Student: How does a binder grip a surface that mixes charged and greasy side chains, when burying either beside the wrong partner carries a cost? The target is cytochrome b-c1 complex subunit 7 from Oomycota, and the binder is a 77-residue minibinder.

Target: MVLGQIAKLYQKSVAKQLRQLGLRYDDALVETAEVQRAVHWLNRDQSLARTRRLSRAADLSFKRAYLPEEIQNIQEPFNFYLQDKVAEATELADERNKLTKW

Starting binder: DSEYEAELRRTEALLKERYPGAYEKFRAAMDAYKAGDYERFRRIYDEFKEEAAGDPELAEALRAMQRYVVLDYILNN

Structure prediction before any mutation:
């Protein structure tokens, strides 16, 4: 119960921070090899949109500004657009590692 | 023109042809956004969202509007 409540509060705090800068959670993943591969697998529109979200977030952060609240409220911070691709890249890396142990 | 602008125009054409009432709301929301009237934009957006519940084509149209507005605002403001 308490851990579930803490997790929900953490999710709300993360969502607020992401909305303030126009980011999605997957925009901010640590850039491991698997994440980098997943990013290379994005189609043109997704790749362009990701690049533009990151660029604007850096500008807002530099200016210490946020998106207007009405724009913040239409964001989708938990659109996990990389998760399936990261999982696939991880599986491929795991299979490669099994082969190279020989 | 960006690919998001092309998607928006296709969406507007679909709505105009098949969903004339939703088209009027979609246009009103976009006009409010372009005028910088974000309070009015959000009010109409939320109304559209309620109407789109249970209709996949209207839900896709809402997502197209959302994608356009979010990106356009970030790039131009």
């Amino acid at each position: 119960m308490v851990l579930g409540q803490i997790a929900k509060l953490y999710q709300k705090s993360v969502a607020k921070q992401l909305r303030q800068l126009g980011l999605r959670y997957d925009d901010a993943l640590v850039e491991t090899a698997e994440v980098q591969r997943a990013v290379h697998w994005l189609n043109r529109d997704q790749s362009l949109a990701r690049t533009r979200r990151l660029s604007r977030a850096a500008d807002l952060s530099f200016k210490r500004a946020y998106l207007p609240e009405e724009i913040q409220n239409i964001q989708e911070p938990f659109n996990f657009y990389l998760q399936d691709k990261v999982a696939e890249a991880t599986e491929l890396a795991d299979e490669r590692n099994k082969l190279t142990k020989w | 023109d960006s690919e998001y602008e092309a998607e928006l125009r296709r969406t507007e054409a679909l709505l105009k042809e098949r969903y004339p009432g939703a088209y009027e709301k979609f246009r009103a929301a976009m006009d409010a956004y372009k005028a910088g009237d974000y309070e009015r934009f959000r009010r109409i957006y939320d109304e559209f969202k309620e109407e789109a519940a249970g209709d996949p084509e209207l839900a896709e149209a809402l997502r197209a509007m959302q994608r356009y507005v979010v990106l356009d605002y970030i790039l131009n403001n």

Tutor: We can follow it mutation by mutation. Structures and outcomes here are all computed predictions, with no assay behind them. Each trial alters the parent, meaning the best design so far. The starting binder has no reliable predicted position on the target.

Student: Is Y38F, in the binder's third helix, likely to harm binding?

Tutor: Yes, it is predicted to be harmful. The ring loses its hydroxyl, but neither version docks convincingly, so no contact explains the decline.

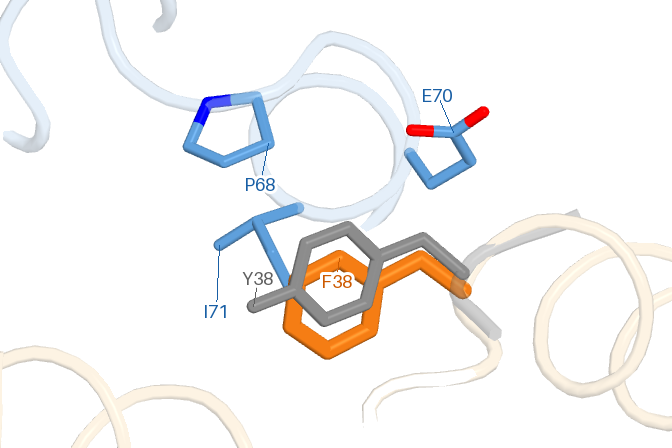
Y38F near target Pro68, Glu70 and Ile71, with the old side chain gray, the new one orange and target residues blue. Throughout, dashed lines are the polar contacts of just the one model drawn; the description keeps to bonds found in a majority of the models.

Student: Does L71I, in the fourth helix, improve on the parent?

Tutor: No, predicted binding declines. Isoleucine branches nearer the backbone and generally suits helices less well, though without a trustworthy pose that is only a guess.

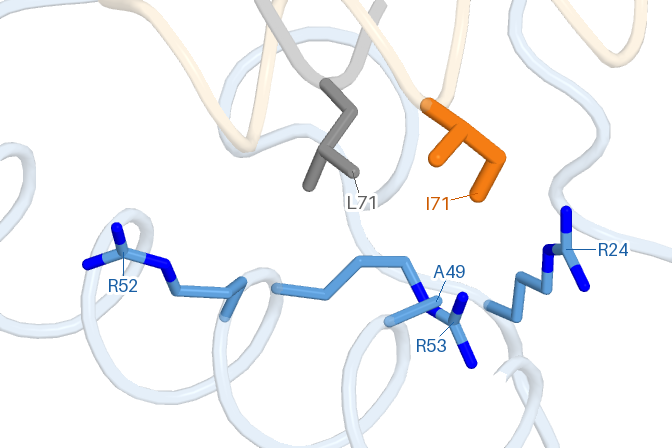
L71I with target Arg24, Ala49, Arg52 and Arg53.

Student: With E39W, does the binder hold on any differently?

Tutor: Not really; the modelled hold is about the same. A large aromatic replaces an acid in the third helix, placement remains uncertain, and the parent stays.

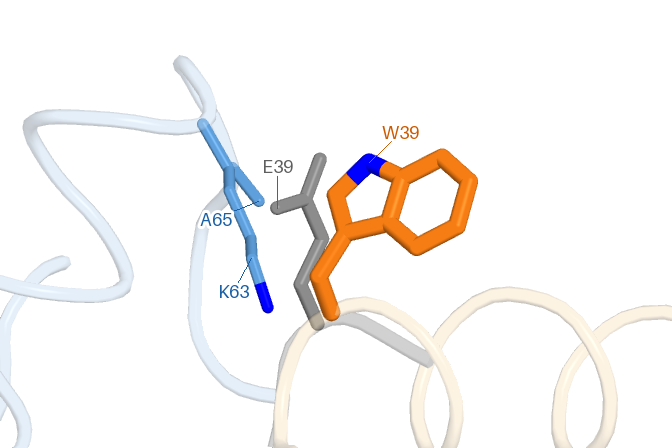
E39W with target Lys63 and Ala65, the old binder laid onto the new pose.

Student: Should we expect L75K to improve the binder?

Tutor: No, expect a decline. A greasy fourth-helix side chain becomes positively charged, with no dependable contacts to compare.

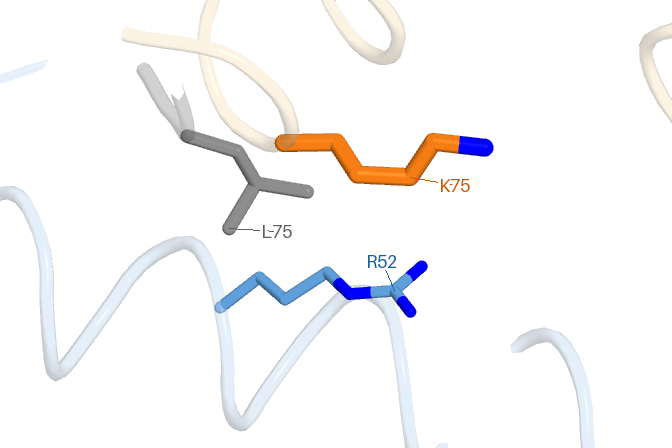
L75K with target Arg52.

Student: Is E39D likely to be harmful?

Tutor: Yes, harm is predicted. The acid is shortened by one carbon, but the pose is still unresolved, and so is the cause.

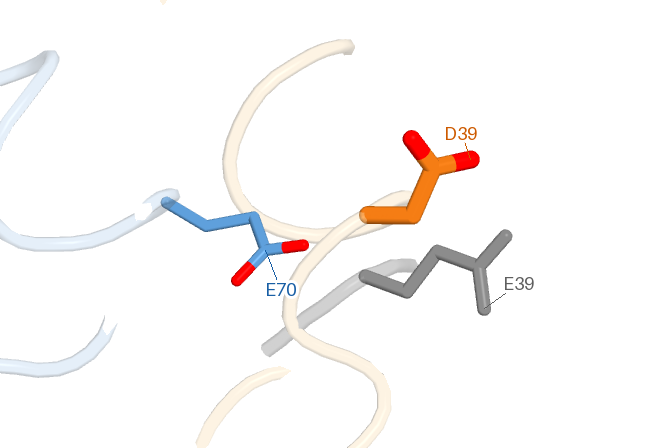
E39D with target Glu70.

Student: Does R42G bind better than the parent?

Tutor: Yes, predicted binding improves, and this becomes the parent. The binder now has a credible pose, with Gly42 in its third helix just grazing target Glu70. Glycine offers almost nothing to grip, so the benefit probably comes from removing arginine's bulk or charge.

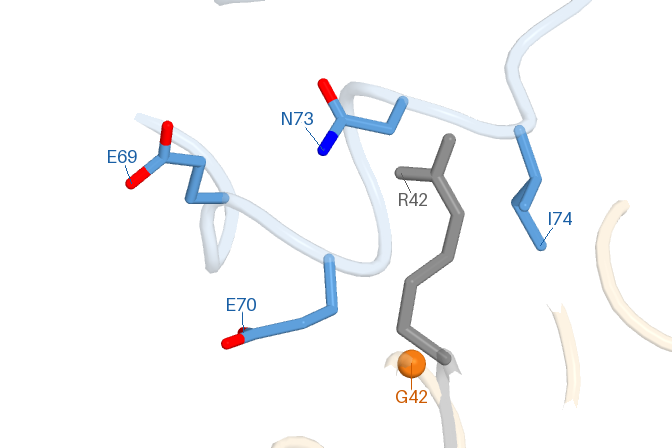
R42G with target Glu69, Glu70, Asn73 and Ile74.

Student: If we swap in L75E, does the hold change?

Tutor: Yes, it is predicted to loosen. In the parent, Leu75 rests against target Arg52 and hydrogen-bonds to it through the backbone. With glutamate the pose becomes uncertain, so a nearby arginine does not guarantee that an acid fits.

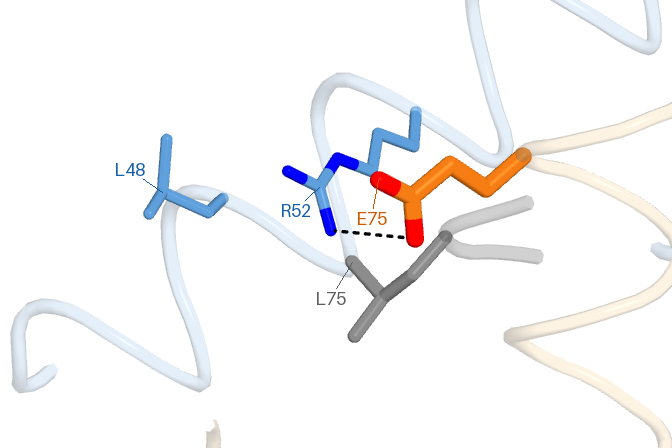
L75E with target Leu48 and Arg52.

Student: Should we expect a gain from Q66H?

Tutor: No, expect a steep decline. Gln66, in the binder's fourth helix, lies against target Ile74 and hydrogen-bonds to its backbone. Histidine leaves no reliable pose, perhaps because its ring cannot place a donor in the same spot.

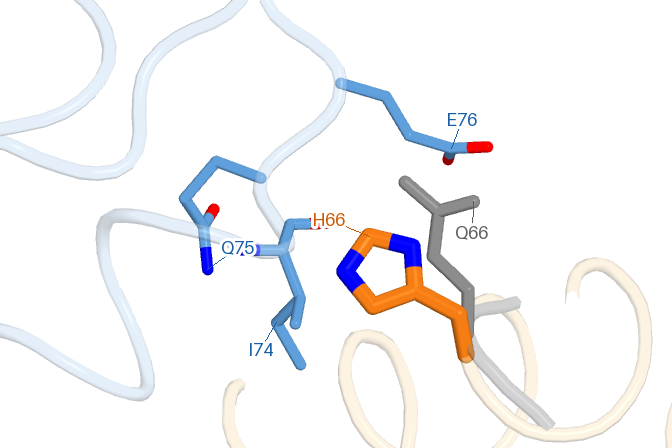
Q66H laid onto the parent's pose, with target Ile74, Gln75 and Glu76.

Student: Is Q66D likely to hurt binding?

Tutor: Yes, severely in the prediction, and the docking becomes doubtful. Aspartate is shorter and, when charged, has no side-chain hydrogen to donate to a backbone carbonyl.

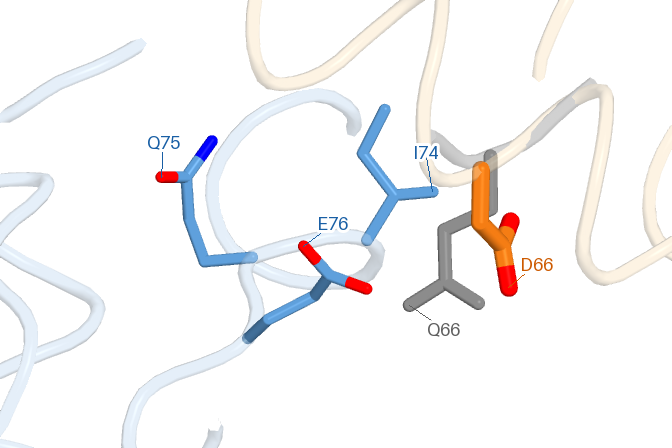
Q66D laid onto the parent's pose, with target Ile74, Gln75 and Glu76.

Student: Does E39N improve on the parent?

Tutor: No, computed binding declines. Binder Glu39 only brushes target Glu70, yet asparagine unsettles the pose. That contact does not explain why both shorter residues hurt while tryptophan is neutral in the starting binder.

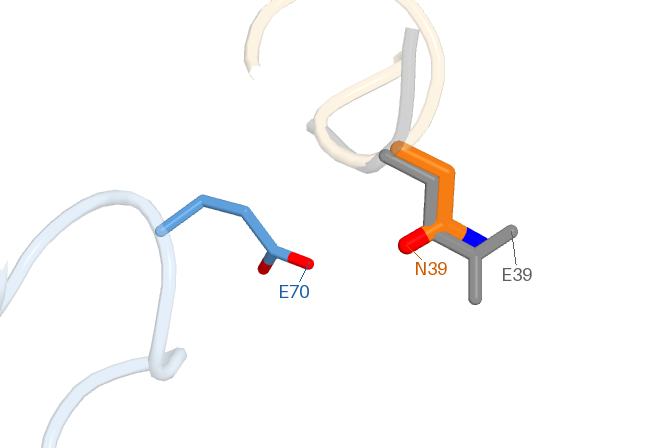
E39N laid onto the parent's pose, with target Glu70.

Student: Does Q66F alter the binder's hold?

Tutor: Yes, the predicted hold is far weaker, with no clear placement. Phenylalanine could in principle lie against target Ile74, but it cannot supply glutamine's hydrogen bond.

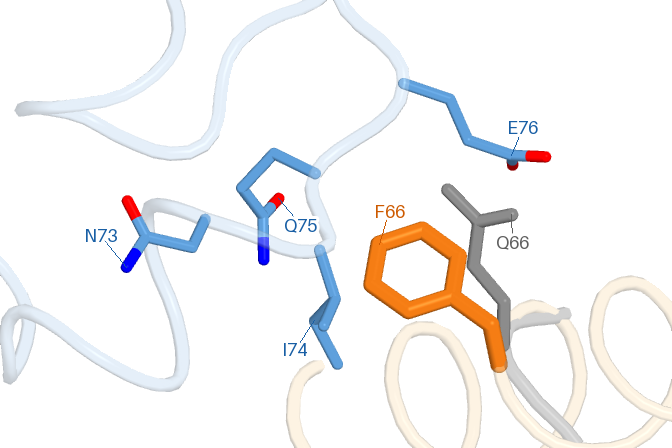
Q66F laid onto the parent's pose, with target Asn73, Ile74, Gln75 and Glu76.

Student: If we introduce Q66N, should the binder improve?

Tutor: No, expect a large decline and an uncertain pose. Asparagine keeps the amide but is one carbon shorter. Together, the substitutions here suggest that the bond to the target backbone needs both glutamine's chemistry and its reach.

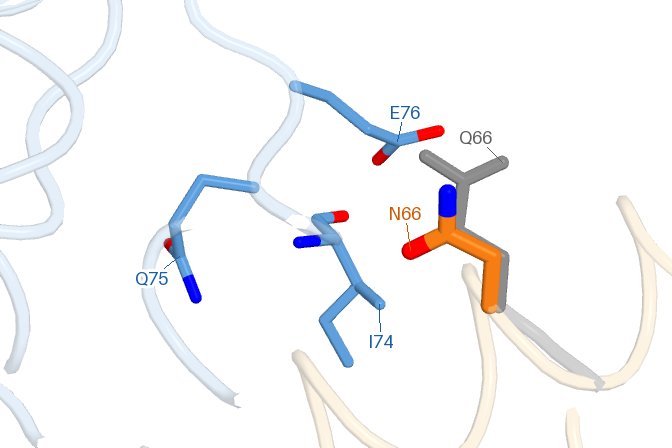
Q66N laid onto the parent's pose, with target Ile74, Gln75 and Glu76.

Student: Is F41L likely to be harmful?

Tutor: Yes, it is predicted to be very harmful. Phe41, in the binder's third helix, presses against target Ile74. Leucine is also greasy but gives no settled pose, which suggests that the ring's size and shape matter.

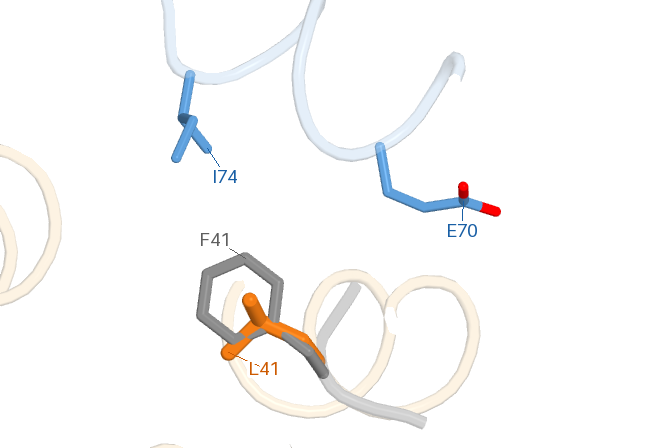
F41L laid onto the parent's pose, with target Glu70 and Ile74.

Student: Does I74W, at the binder's own position 74, improve binding?

Tutor: No, modelled binding declines. This fourth-helix isoleucine sits against target Arg52 and Arg53, and with tryptophan the binder cannot be placed reliably. The larger ring may crowd those arginines.

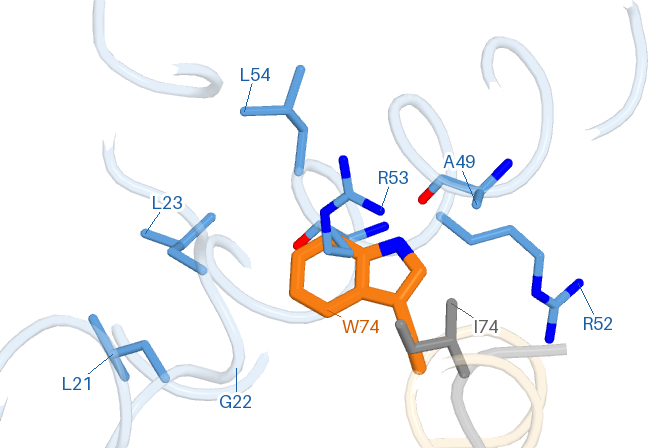
I74W laid onto the parent's pose, with target residues including Ala49, Arg52 and Arg53.

Student: With F41Y, does the binder hold on differently?

Tutor: Yes, it loses much of its predicted hold, along with a clear pose. Tyrosine adds only a hydroxyl, which may be too bulky or too polar where the ring meets target Ile74.

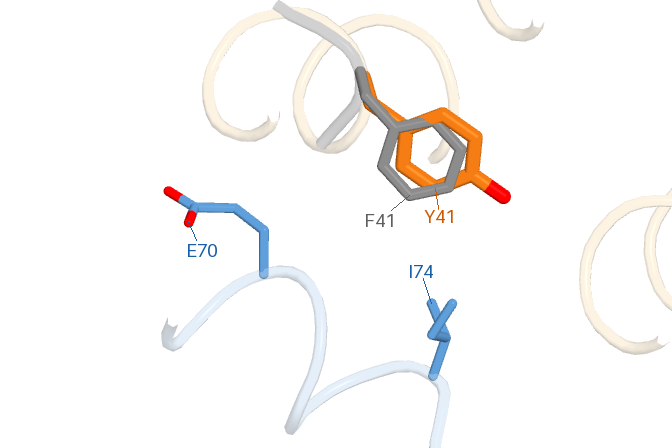
F41Y laid onto the parent's pose, with target Glu70 and Ile74.

Student: Should we expect improvement from F41E?

Tutor: No, expect a sharp decline. A charge replaces the ring beside greasy target Ile74, and no dependable pose remains. All the replacements point to a snug, nonpolar fit for phenylalanine.

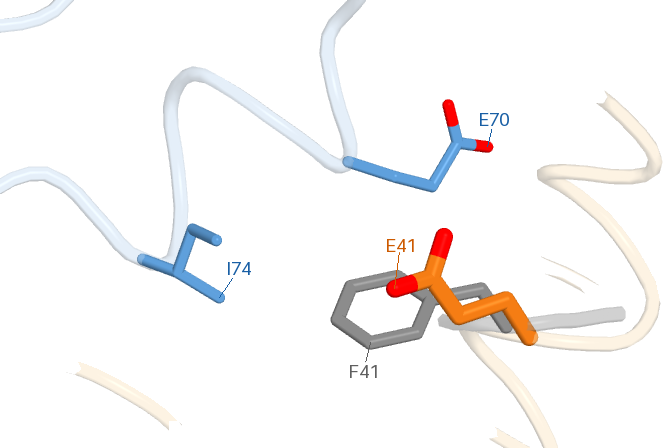
F41E laid onto the parent's pose, with target Glu70 and Ile74.

Student: Is L75D likely to harm binding?

Tutor: Yes, the predicted harm is large. Leucine's contacts with target Arg52 give way to an uncertain pose. Since lysine and glutamate also hurt, this position seems to need nonpolar packing over either charge.

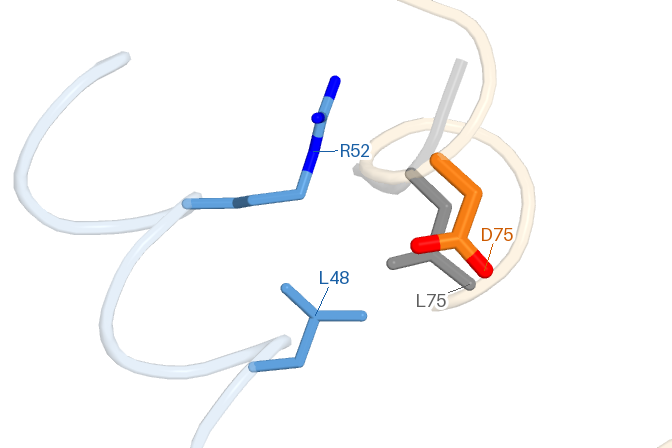
L75D laid onto the parent's pose, with target Leu48 and Arg52.

Student: Compared with the parent, does I74D improve binding?

Tutor: Yes, predicted binding improves greatly, and the mutation is kept. Where isoleucine merely leans on target Arg52 and Arg53, binder Asp74 forms salt bridges with target Arg53 and Arg56. It also touches target Ala49 and Arg53 and makes a backbone hydrogen bond to Arg52.

Nearby, binder Tyr73 gains contact with target Arg56, and binder Leu75 with target Ala49. Binder Gln66 stops packing against target Ile74 but keeps its hydrogen bond. Pairing an acid with the clustered arginines is the likeliest source of the gain.

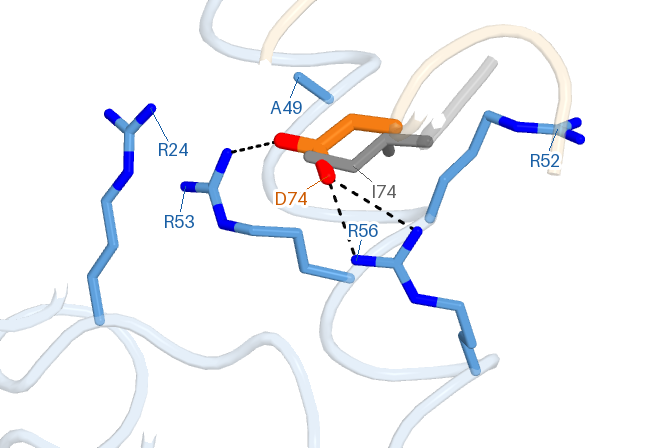
I74D with target Arg24, Ala49, Arg52, Arg53 and Arg56.

Student: Which design is best overall?

Tutor: R42G+I74D, which has a confidently modelled interface and is predicted to bind far better than the start.

Final binder: DSEYEAELRRTEALLKERYPGAYEKFRAAMDAYKAGDYERFGRIYDEFKEEAAGDPELAEALRAMQRYVVLDYDLNN

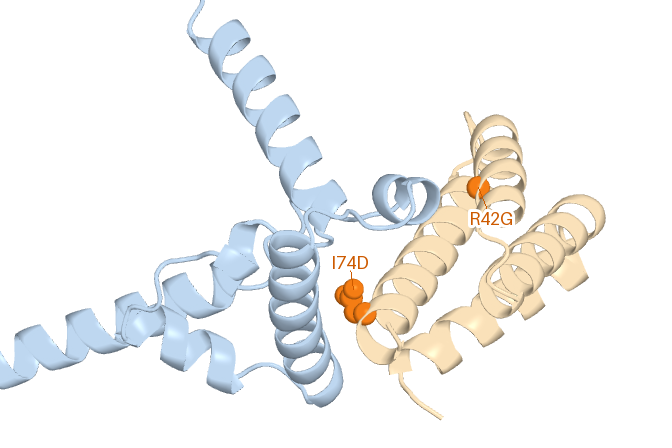
The whole final complex, with the target pale blue, the binder pale orange and the R42G+I74D changes as orange spheres.

Student: What does this target want from a binder?

Tutor: The predictions favor an acid facing the arginines and nonpolar cover around target Ile74. Binder Asp74 supplies the charge for target Arg53 and Arg56. On either side, binder Tyr73 lies against target Arg56, Leu67 and Ile71, and binder Leu75 against target Leu48 and Ala49.

Binder Phe41, Tyr45, Val69 and Val70 surround target Ile74, while binder Gln66 bonds to its backbone and binder Tyr38 covers target Pro68 and Ile71. The roles of binder positions 45, 69, 70 and 73 rest on modelled contacts alone.

On the binder, the predictions also favor glycine over arginine at 42, and keeping Tyr38, Phe41, Gln66 and Leu71, where even close relatives do worse. They disfavor aspartate or asparagine at 39, tryptophan at 74 and either charge at 75. Placement matters: the aspartate that helps so much at 74 is predicted to be very costly one residue along.